The starting design was an antibody Fv that sat against strand and loop residues of elongation factor 1-beta from Candidatus Pacearchaeota, including both ends of the target chain.

Target: MIIAQLKVMPSSPEDDLTKIESNVTKKLEELEAKLHKNERQPIAFGLNALIFTILWPDKRSLDIVEEEIAKIDNVQSAEIIDARRAVG

Starting design: VH: QVQLQQSGPEVVKPGASVKMSCKASGYNFTAYNIHWVRQKPGQGLDWIGYILIEFGAADYDEKFKGKATLTSDTSTSTAYMELSSLRSEDTAVYYCARQLEVDPNSSALDYWGQGTLVTVSS VL: DIVMTQSPDSLAVSLGERVTMNCKSSQSLFDSKNQINYLAWYQQKPGQSPKLLIYWASTRASGVPDRFSGSGSGTDFTLTISSVQAEDVAVYYCQQSRSGITFGGGTKLEIK

Structure prediction before any mutation:
């Protein structure tokens, strides 16, 4: 298994973070990622990064996670900022 | 200090299941992963799988999928392995072992339980 | 799967001798991103559980005597005991963790 952190940036400080989190969580479930937790990280004046910690299969590329999450409404960017193997 | 105390020996008949335990002490149980390793009489070491204690998630070597089930109970700091549909060739010592936590990950096993002997006889 | 091959299967040496034993993997264990080899060595004394000696090919685990050293990279690895002592009678296993976990077949060390 891979333990990964996905950083999601909202398009605007005014975006509904709860709705974005819900849409991202739903998409992660559709991709068969196991969501462990998500956190809000204040960046600047009202803007928050959304950090999702997920478990992902060793042999599947994480690129599809970034691609699919970036398509979600009100998502500026989606980036895997950390990925490590649980074994090896 | 760090200790992994395994449950006692089991003698079972072919077709039975067994569930063995591995009780951890002397460290933060959720911060470390637990692996399981088989050693048949007079033979080498054979990796079964591991459980990510923090996540409650397990993964297995292909030949043990459907044979072994790994679980844990964080309230008692105990890891479990259940082996199903036992055959005579499953007679072995079964070890639990803690994954060394270093960055980057080595996946080396720094502390081992004393082993649980499972004997399958008809 | 990565196959781990150890040699020799067994050896007998006199006390104080230098001993080397070898471990070969069917695929490279080197991770160029982290600059490490995913190779560990274990000692299993008769009637006991395995004990970690070396990880990352050459790093001694805590409490392991200086006479034990690991070397090698890629597919070829060596465990060296600089001066064998009576308590070193054991089977020695290598382990890869580059792709899953696979152990070598072991090298048995005896004192003659």
């Amino acid at each position: 298994m891979i333990i990964a952190q996905l950083k999601v940036m909202p398009s605007s400080p005014e975006d509904d973070l709860t709705k974005i989190e819900s849409n991202v969580t739903k998409k992660l479930e559709e991709l068969e990622a196991k969501l462990h937790k998500n956190e809000r990280q204040p960046i600047a004046f009202g803007l928050n990064a959304l950090i999702f910690t997920i478990l992902w299969p060793d042999k599947r590329s994480l690129d599809i996670v970034e691609e699919e999450i970036a398509k979600i409404d009100n998502v500026q960017s989606a980036e895997i900022i950390d990925a490590r193997r649980a074994v090896g | 200090q760090v200790q992994l105390q395994q449950s006692g020996p089991e003698v079972v008949k072919p077709g039975a299941s067994v569930k063995m335990s591995c009780k951890a002490s002397g460290y933060n149980f959720t911060a470390y992963n637990i692996h399981w390793v088989r050693q048949k009489p007079g033979q080498g070491l054979d990796w079964i799988g591991y459980i990510l204690i923090e996540f409650g998630a397990a993964d297995y070597d292909e030949k043990f999928k459907g044979k072994a089930t790994l679980t844990s109970d964080t309230s008692t700091s105990t890891a479990y392995m259940e082996l199903s549909s036992l055959r005579s060739e499953d007679t072995a010592v079964y070890y639990c072992a803690r994954q060394l936590e270093v960055d980057p990950n080595s996946s080396a096993l720094d502390y081992w339980g004393q082993g649980t002997l499972v004997t399958v006889s008809s | 799967d990565i196959v781990m091959t150890q040699s020799p299967d067994s050896l007998a040496v006199s006390l104080g001798e230098r001993v080397t034993m070898n471990c070969k993997s069917s695929q490279s264990l080197f991770d160029s991103k982290n600059q490490i080899n995913y190779l560990a060595w274990y000692q299993q004394k008769p009637g006991q559980s395995p004990k970690l000696l070396i990880y990352w090919a050459s790093t001694r685990a805590s409490g392991v005597p200086d006479r034990f050293s690991g070397s090698g990279s890629g597919t070829d690895f060596t465990l060296t005991i600089s001066s064998v002592q009576a308590e070193d009678v054991a089977v020695y296993y290598c382990q890869q963790s580059r792709s899953g976990i696979t152990f070598g077949g072991g090298t048995k060390l005896e004192i003659k």

Numbering is sequential along each chain; antibody residues are marked VH or VL, and unmarked residues belong to the target. CDR-H2 covered a largely hydrophobic patch formed by M1, I3, H36, L55, A86 and V87. CDR-H3 hydrogen-bonded to the backbone of the C-terminal tail, R85 to G88, while VL Y38 and VL I101 rested against its tip. All structures and effects described here came from a structure prediction model and may not reflect real binding.

The first step, VH L52K, replaced a leucine that lay against M1, L55 and A86. Once it was made, the predicted interaction was severely undermined. The variant could not be placed reliably, possibly because a charge was costly in this nonpolar patch.

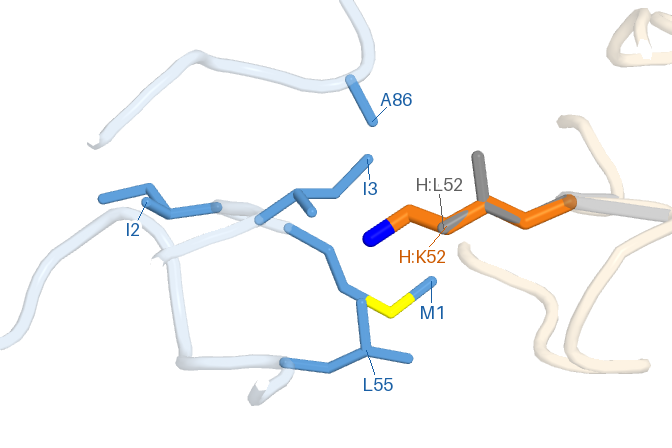
VH L52K laid onto the earlier pose near M1, I2, I3, L55 and A86, with the old side chain gray, the new one orange and target residues blue. Only one of the repeated predictions is pictured each time, with dashes for its possible hydrogen bonds; the text goes by what most predictions agree on, which may be fewer bonds.

VL S99D changed a CDR-L3 serine that only grazed R85. Grafting it onto the starting design greatly improved the modelled grip. The aspartate formed a salt bridge with K59, which probably explained the gain, and this variant became the best design so far.

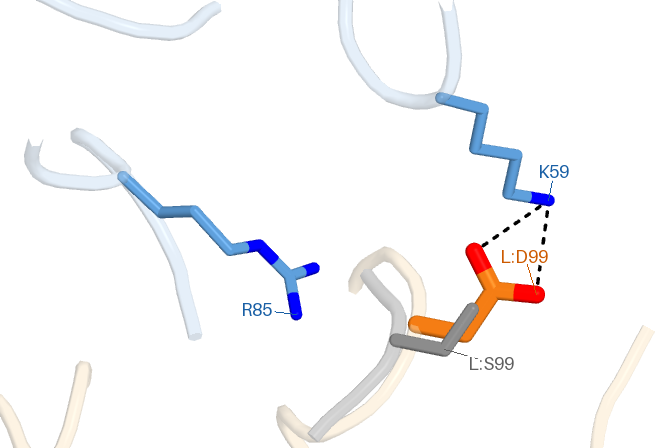
VL S99D with K59 and R85.

VH L52M altered the leucine contacting M1, L55 and A86. Predicted binding went down sharply, and no dependable pose emerged. Since methionine is also nonpolar, the site appeared to need the compact, branched shape of leucine, which both methionine and lysine lack.

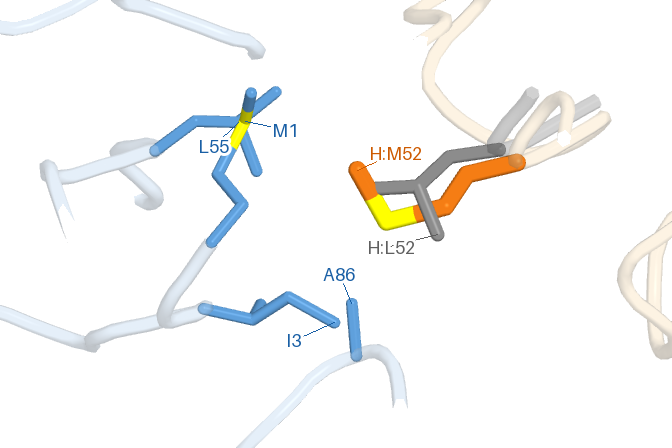
VH L52M with M1, I3, L55 and A86.

The next step paired VH Y50T with VL Y38F. VH Y50 had hydrogen-bonded to the M1 backbone and pressed against M1, A86 and V87, while VL Y38 touched G88. The pair was notable for impairing computed binding. VH T50 kept only the V87 contact, VL F38 met R85 instead of G88, and VH L52 and VH A57 both lost M1. A weaker hold on the N-terminus was a plausible cause, although neither mutation was tested alone.

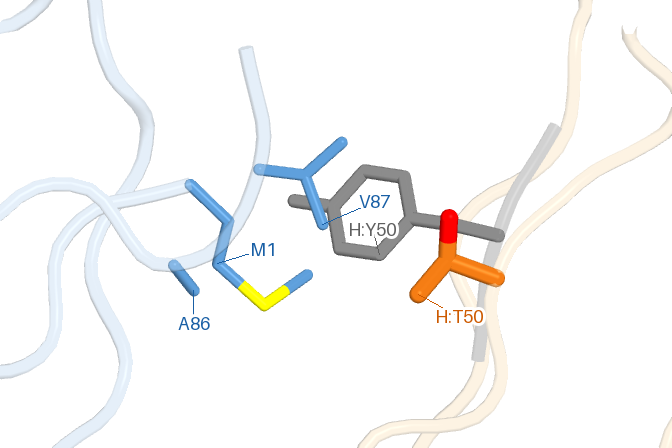
VH Y50T with M1, A86 and V87.

VH Y50W enlarged the ring lying on M1, A86 and V87, and VL R98Y replaced an arginine in marginal contact with R85. With both in place, the modelled interaction was much weaker, and the pose was uncertain. Tryptophan may have been too bulky for the space between the target's termini, but the VL mutation could also have contributed.

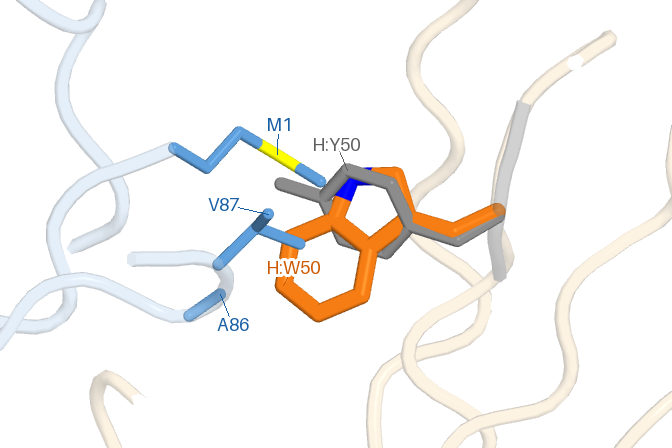
VH Y50W laid onto the earlier pose near M1, A86 and V87.

VH Y50S, VH F55L and VH D59N changed the tyrosine spanning the termini, a phenylalanine lying on I3, H36 and L55, and an aspartate near the like-charged D58. Adding them to the best design so far greatly loosened its predicted grip. No reliable complex was obtained. Any relief of charge repulsion was presumably outweighed by the loss of two aromatic rings.

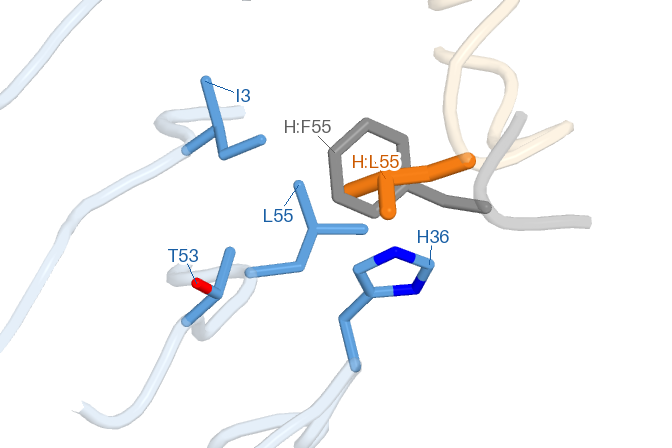
VH F55L with I3, H36, T53 and L55.

VH Q99R, VL I36V and VL D99S came together. VH Q99 had hydrogen-bonded to the A86 backbone, VL I36 had no consistent target contact, and VL D99 paired with K59. Expected binding fell steeply, leaving the new contacts unresolved. Undoing the earlier gain at VL 99 probably contributed, and arginine may also have fitted poorly beside the tail.

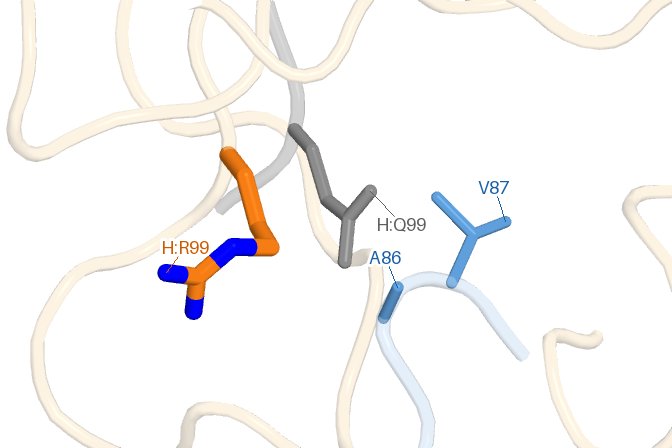
VH Q99R with A86 and V87.

VH F55Y added a hydroxyl to the ring on I3, H36 and L55, while VH V102T changed a residue with no stable target contact. This step merited attention because it improved predicted binding. VH Y55 kept the ring's contacts and gained a hydrogen bond to R84, although VH L52 lost its contact with L55. VH T102 still did not engage the target, so the new bond was the likelier, though unproven, explanation. Both mutations were carried forward.

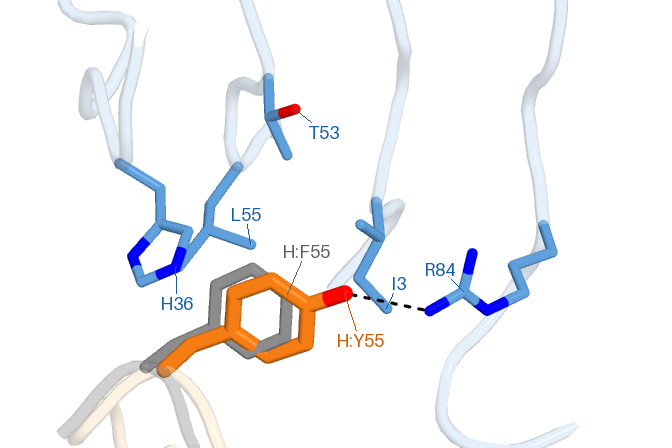
VH F55Y with I3, H36, T53, L55 and R84.

VH Y50R and VH Y55T replaced the tyrosine at the termini and the one contacting I3, H36, L55 and R84. Once they were made, the computed interaction was strongly undermined, and the Fv had no trustworthy placement. A flexible cation and a small polar residue probably could not replace the broad packing surfaces of the rings.

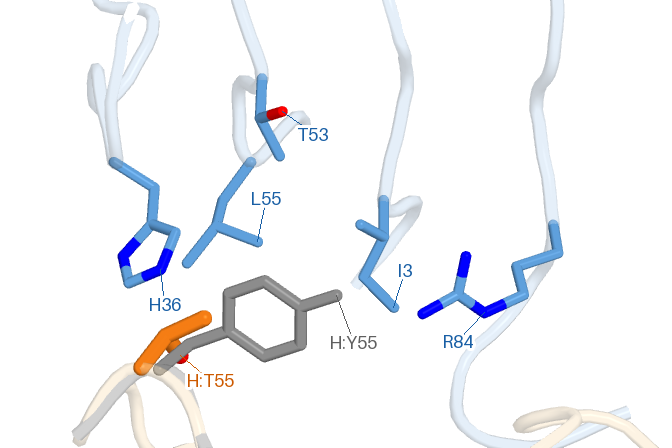
VH Y55T laid onto the earlier pose near I3, H36, T53, L55 and R84.

VH N33L, VL Y38A and VL D99G altered residues that respectively brushed A86, rested on G88 and paired with K59. Grafting them onto the best design so far left its modelled grip far looser. VH L33 packed against A86, but both VL positions disengaged and VH Y55 lost its bond to R84. The added nonpolar contact apparently could not offset these losses, which included the salt bridge.

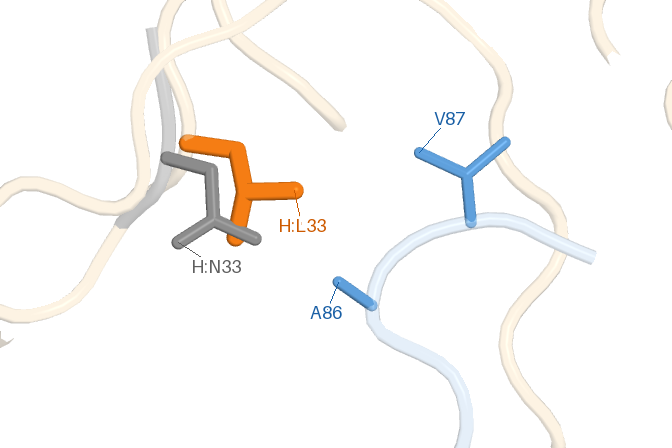
VH N33L with A86 and V87.

Another step combined VH G56D, VL Y38L and VL R98E. VH G56 had lightly touched K34, VL Y38 lay against G88, and VL R98 by then just reached G88. Predicted binding went up, and all three mutations were kept. VH D56 made a backbone hydrogen bond to K34, VL L38 maintained the G88 contact, and VL E98 formed a salt bridge and a backbone hydrogen bond with R85. Reversing a positive charge near R85 plausibly helped, but the individual contributions were not separated.

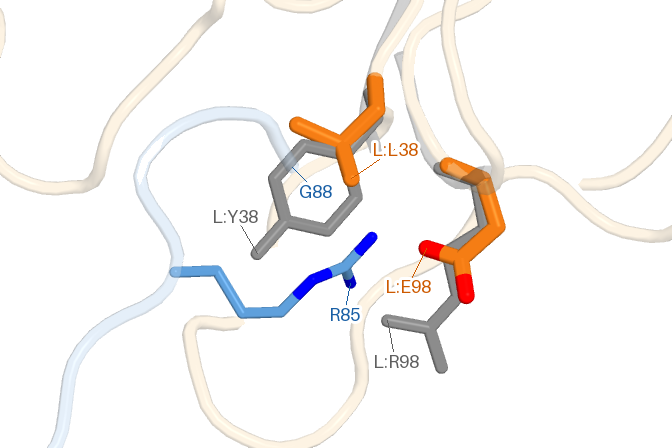
VL R98E and VL Y38L with R85 and G88.

VH Y50E, VH Y55R and VL S97E put charges in place of both tyrosines on the hydrophobic patch and a serine that skimmed R85, V87 and G88. The combination was of interest because it badly impaired expected binding. Its geometry could not be established, but burying charges against nonpolar residues was a likely penalty.

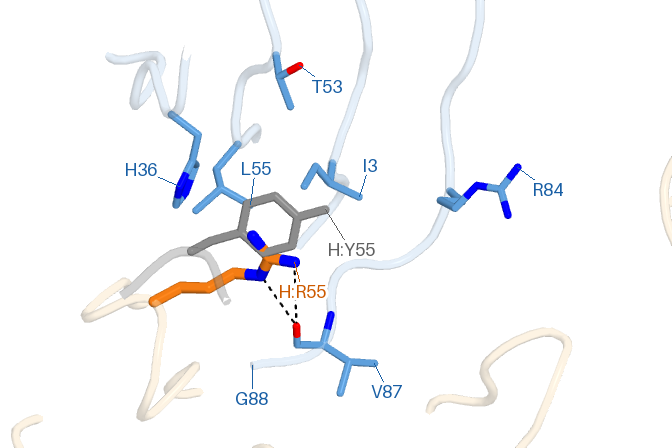
VH Y55R with I3, H36, T53, L55, R84, V87 and G88.

VH Y50N and VH E54L changed the tyrosine on M1, A86 and V87 and a glutamate at the edge of H36. After these mutations, the predicted interaction was far weaker. VH N50 only grazed V87, and VH L54 remained peripheral. VH L52 and VH A57 lost M1, and VH Y55 lost its bond to R84. As in the threonine variant, removing the VH Y50 ring seemed to unsettle neighbouring contacts.

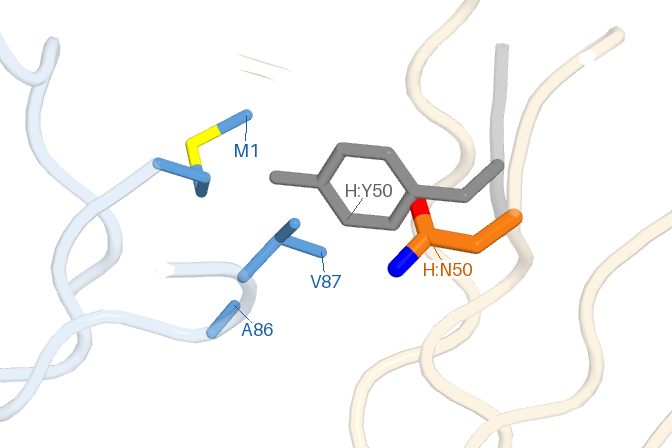
VH Y50N with M1, A86 and V87.

VH Y50F and VH Y55H substituted other aromatic rings for the tyrosines hydrogen-bonded to the M1 backbone and R84. Introducing them greatly loosened the computed grip, with no well-defined pose. Aromatic character alone thus appeared insufficient, though the missing hydroxyl at VH 50 and the smaller, more polar ring at VH 55 could not be distinguished as causes.

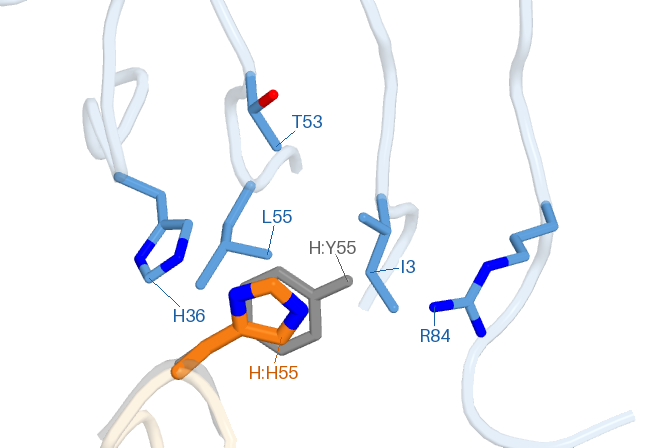
VH Y55H laid onto the earlier pose near I3, H36, T53, L55 and R84.

VH E54Q, VH Q99Y and VH S107L changed the glutamate bordering H36, the glutamine bonded to the A86 backbone, and a serine that touched V87 and bonded to the G88 backbone. Modelled binding went down. VH Q54 stayed marginal, while VH Y99 took over the V87 and G88 contacts and VH L107 disengaged. Neither VH Y99 nor VH N105 bonded to A86, suggesting that the tail was less well secured.

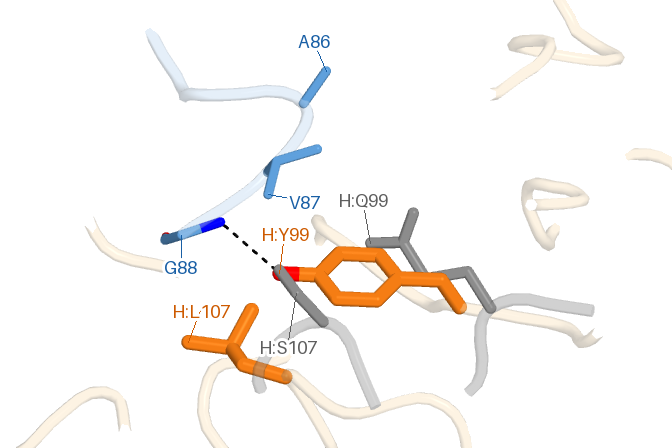
VH Q99Y and VH S107L with A86, V87 and G88.

The best design overall came from the eleventh step and carried VH F55Y, VH G56D, VH V102T, VL Y38L, VL R98E and VL S99D. It was predicted to bind far better than the starting design, and its interface was modelled with confidence.

Final design: VH: QVQLQQSGPEVVKPGASVKMSCKASGYNFTAYNIHWVRQKPGQGLDWIGYILIEYDAADYDEKFKGKATLTSDTSTSTAYMELSSLRSEDTAVYYCARQLETDPNSSALDYWGQGTLVTVSS VL: DIVMTQSPDSLAVSLGERVTMNCKSSQSLFDSKNQINLLAWYQQKPGQSPKLLIYWASTRASGVPDRFSGSGSGTDFTLTISSVQAEDVAVYYCQQSEDGITFGGGTKLEIK

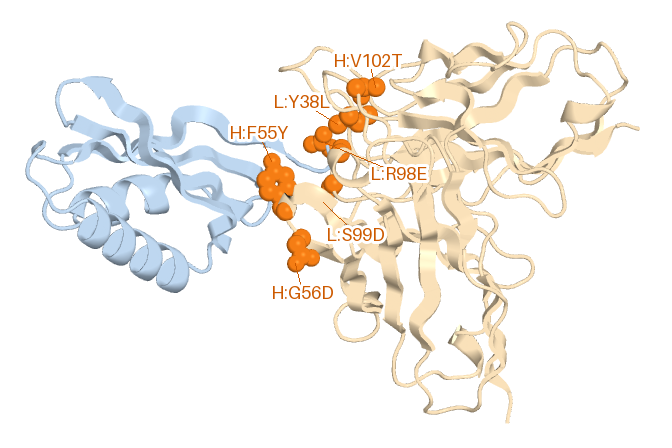
The final complex, with the target pale blue, the Fv pale orange and side chains that differ from the start as orange spheres.

Overall, the predictions favored a closely fitted CDR-H2 core: tyrosine at VH 50 spanning M1, A86 and V87, leucine at VH 52 against M1, I3 and A86, and tyrosine at VH 55 covering I3, H36 and L55 while bonding to R84. Of these positions, only VH 52 was tested alone. They also favored polar residues that bonded to the tail's backbone (VH Q99, VH N105 and VH S107), with nonpolar support from VL L38 and VL I101. Acidic CDR-L3 residues suited the nearby basic side chains, most clearly VL D99 opposite K59 and probably VL E98 opposite R85. The predictions argued against charged, smaller or differently shaped residues in the core, removal of the K59 salt bridge, and bulky replacements for the CDR-H3 residues holding the tail.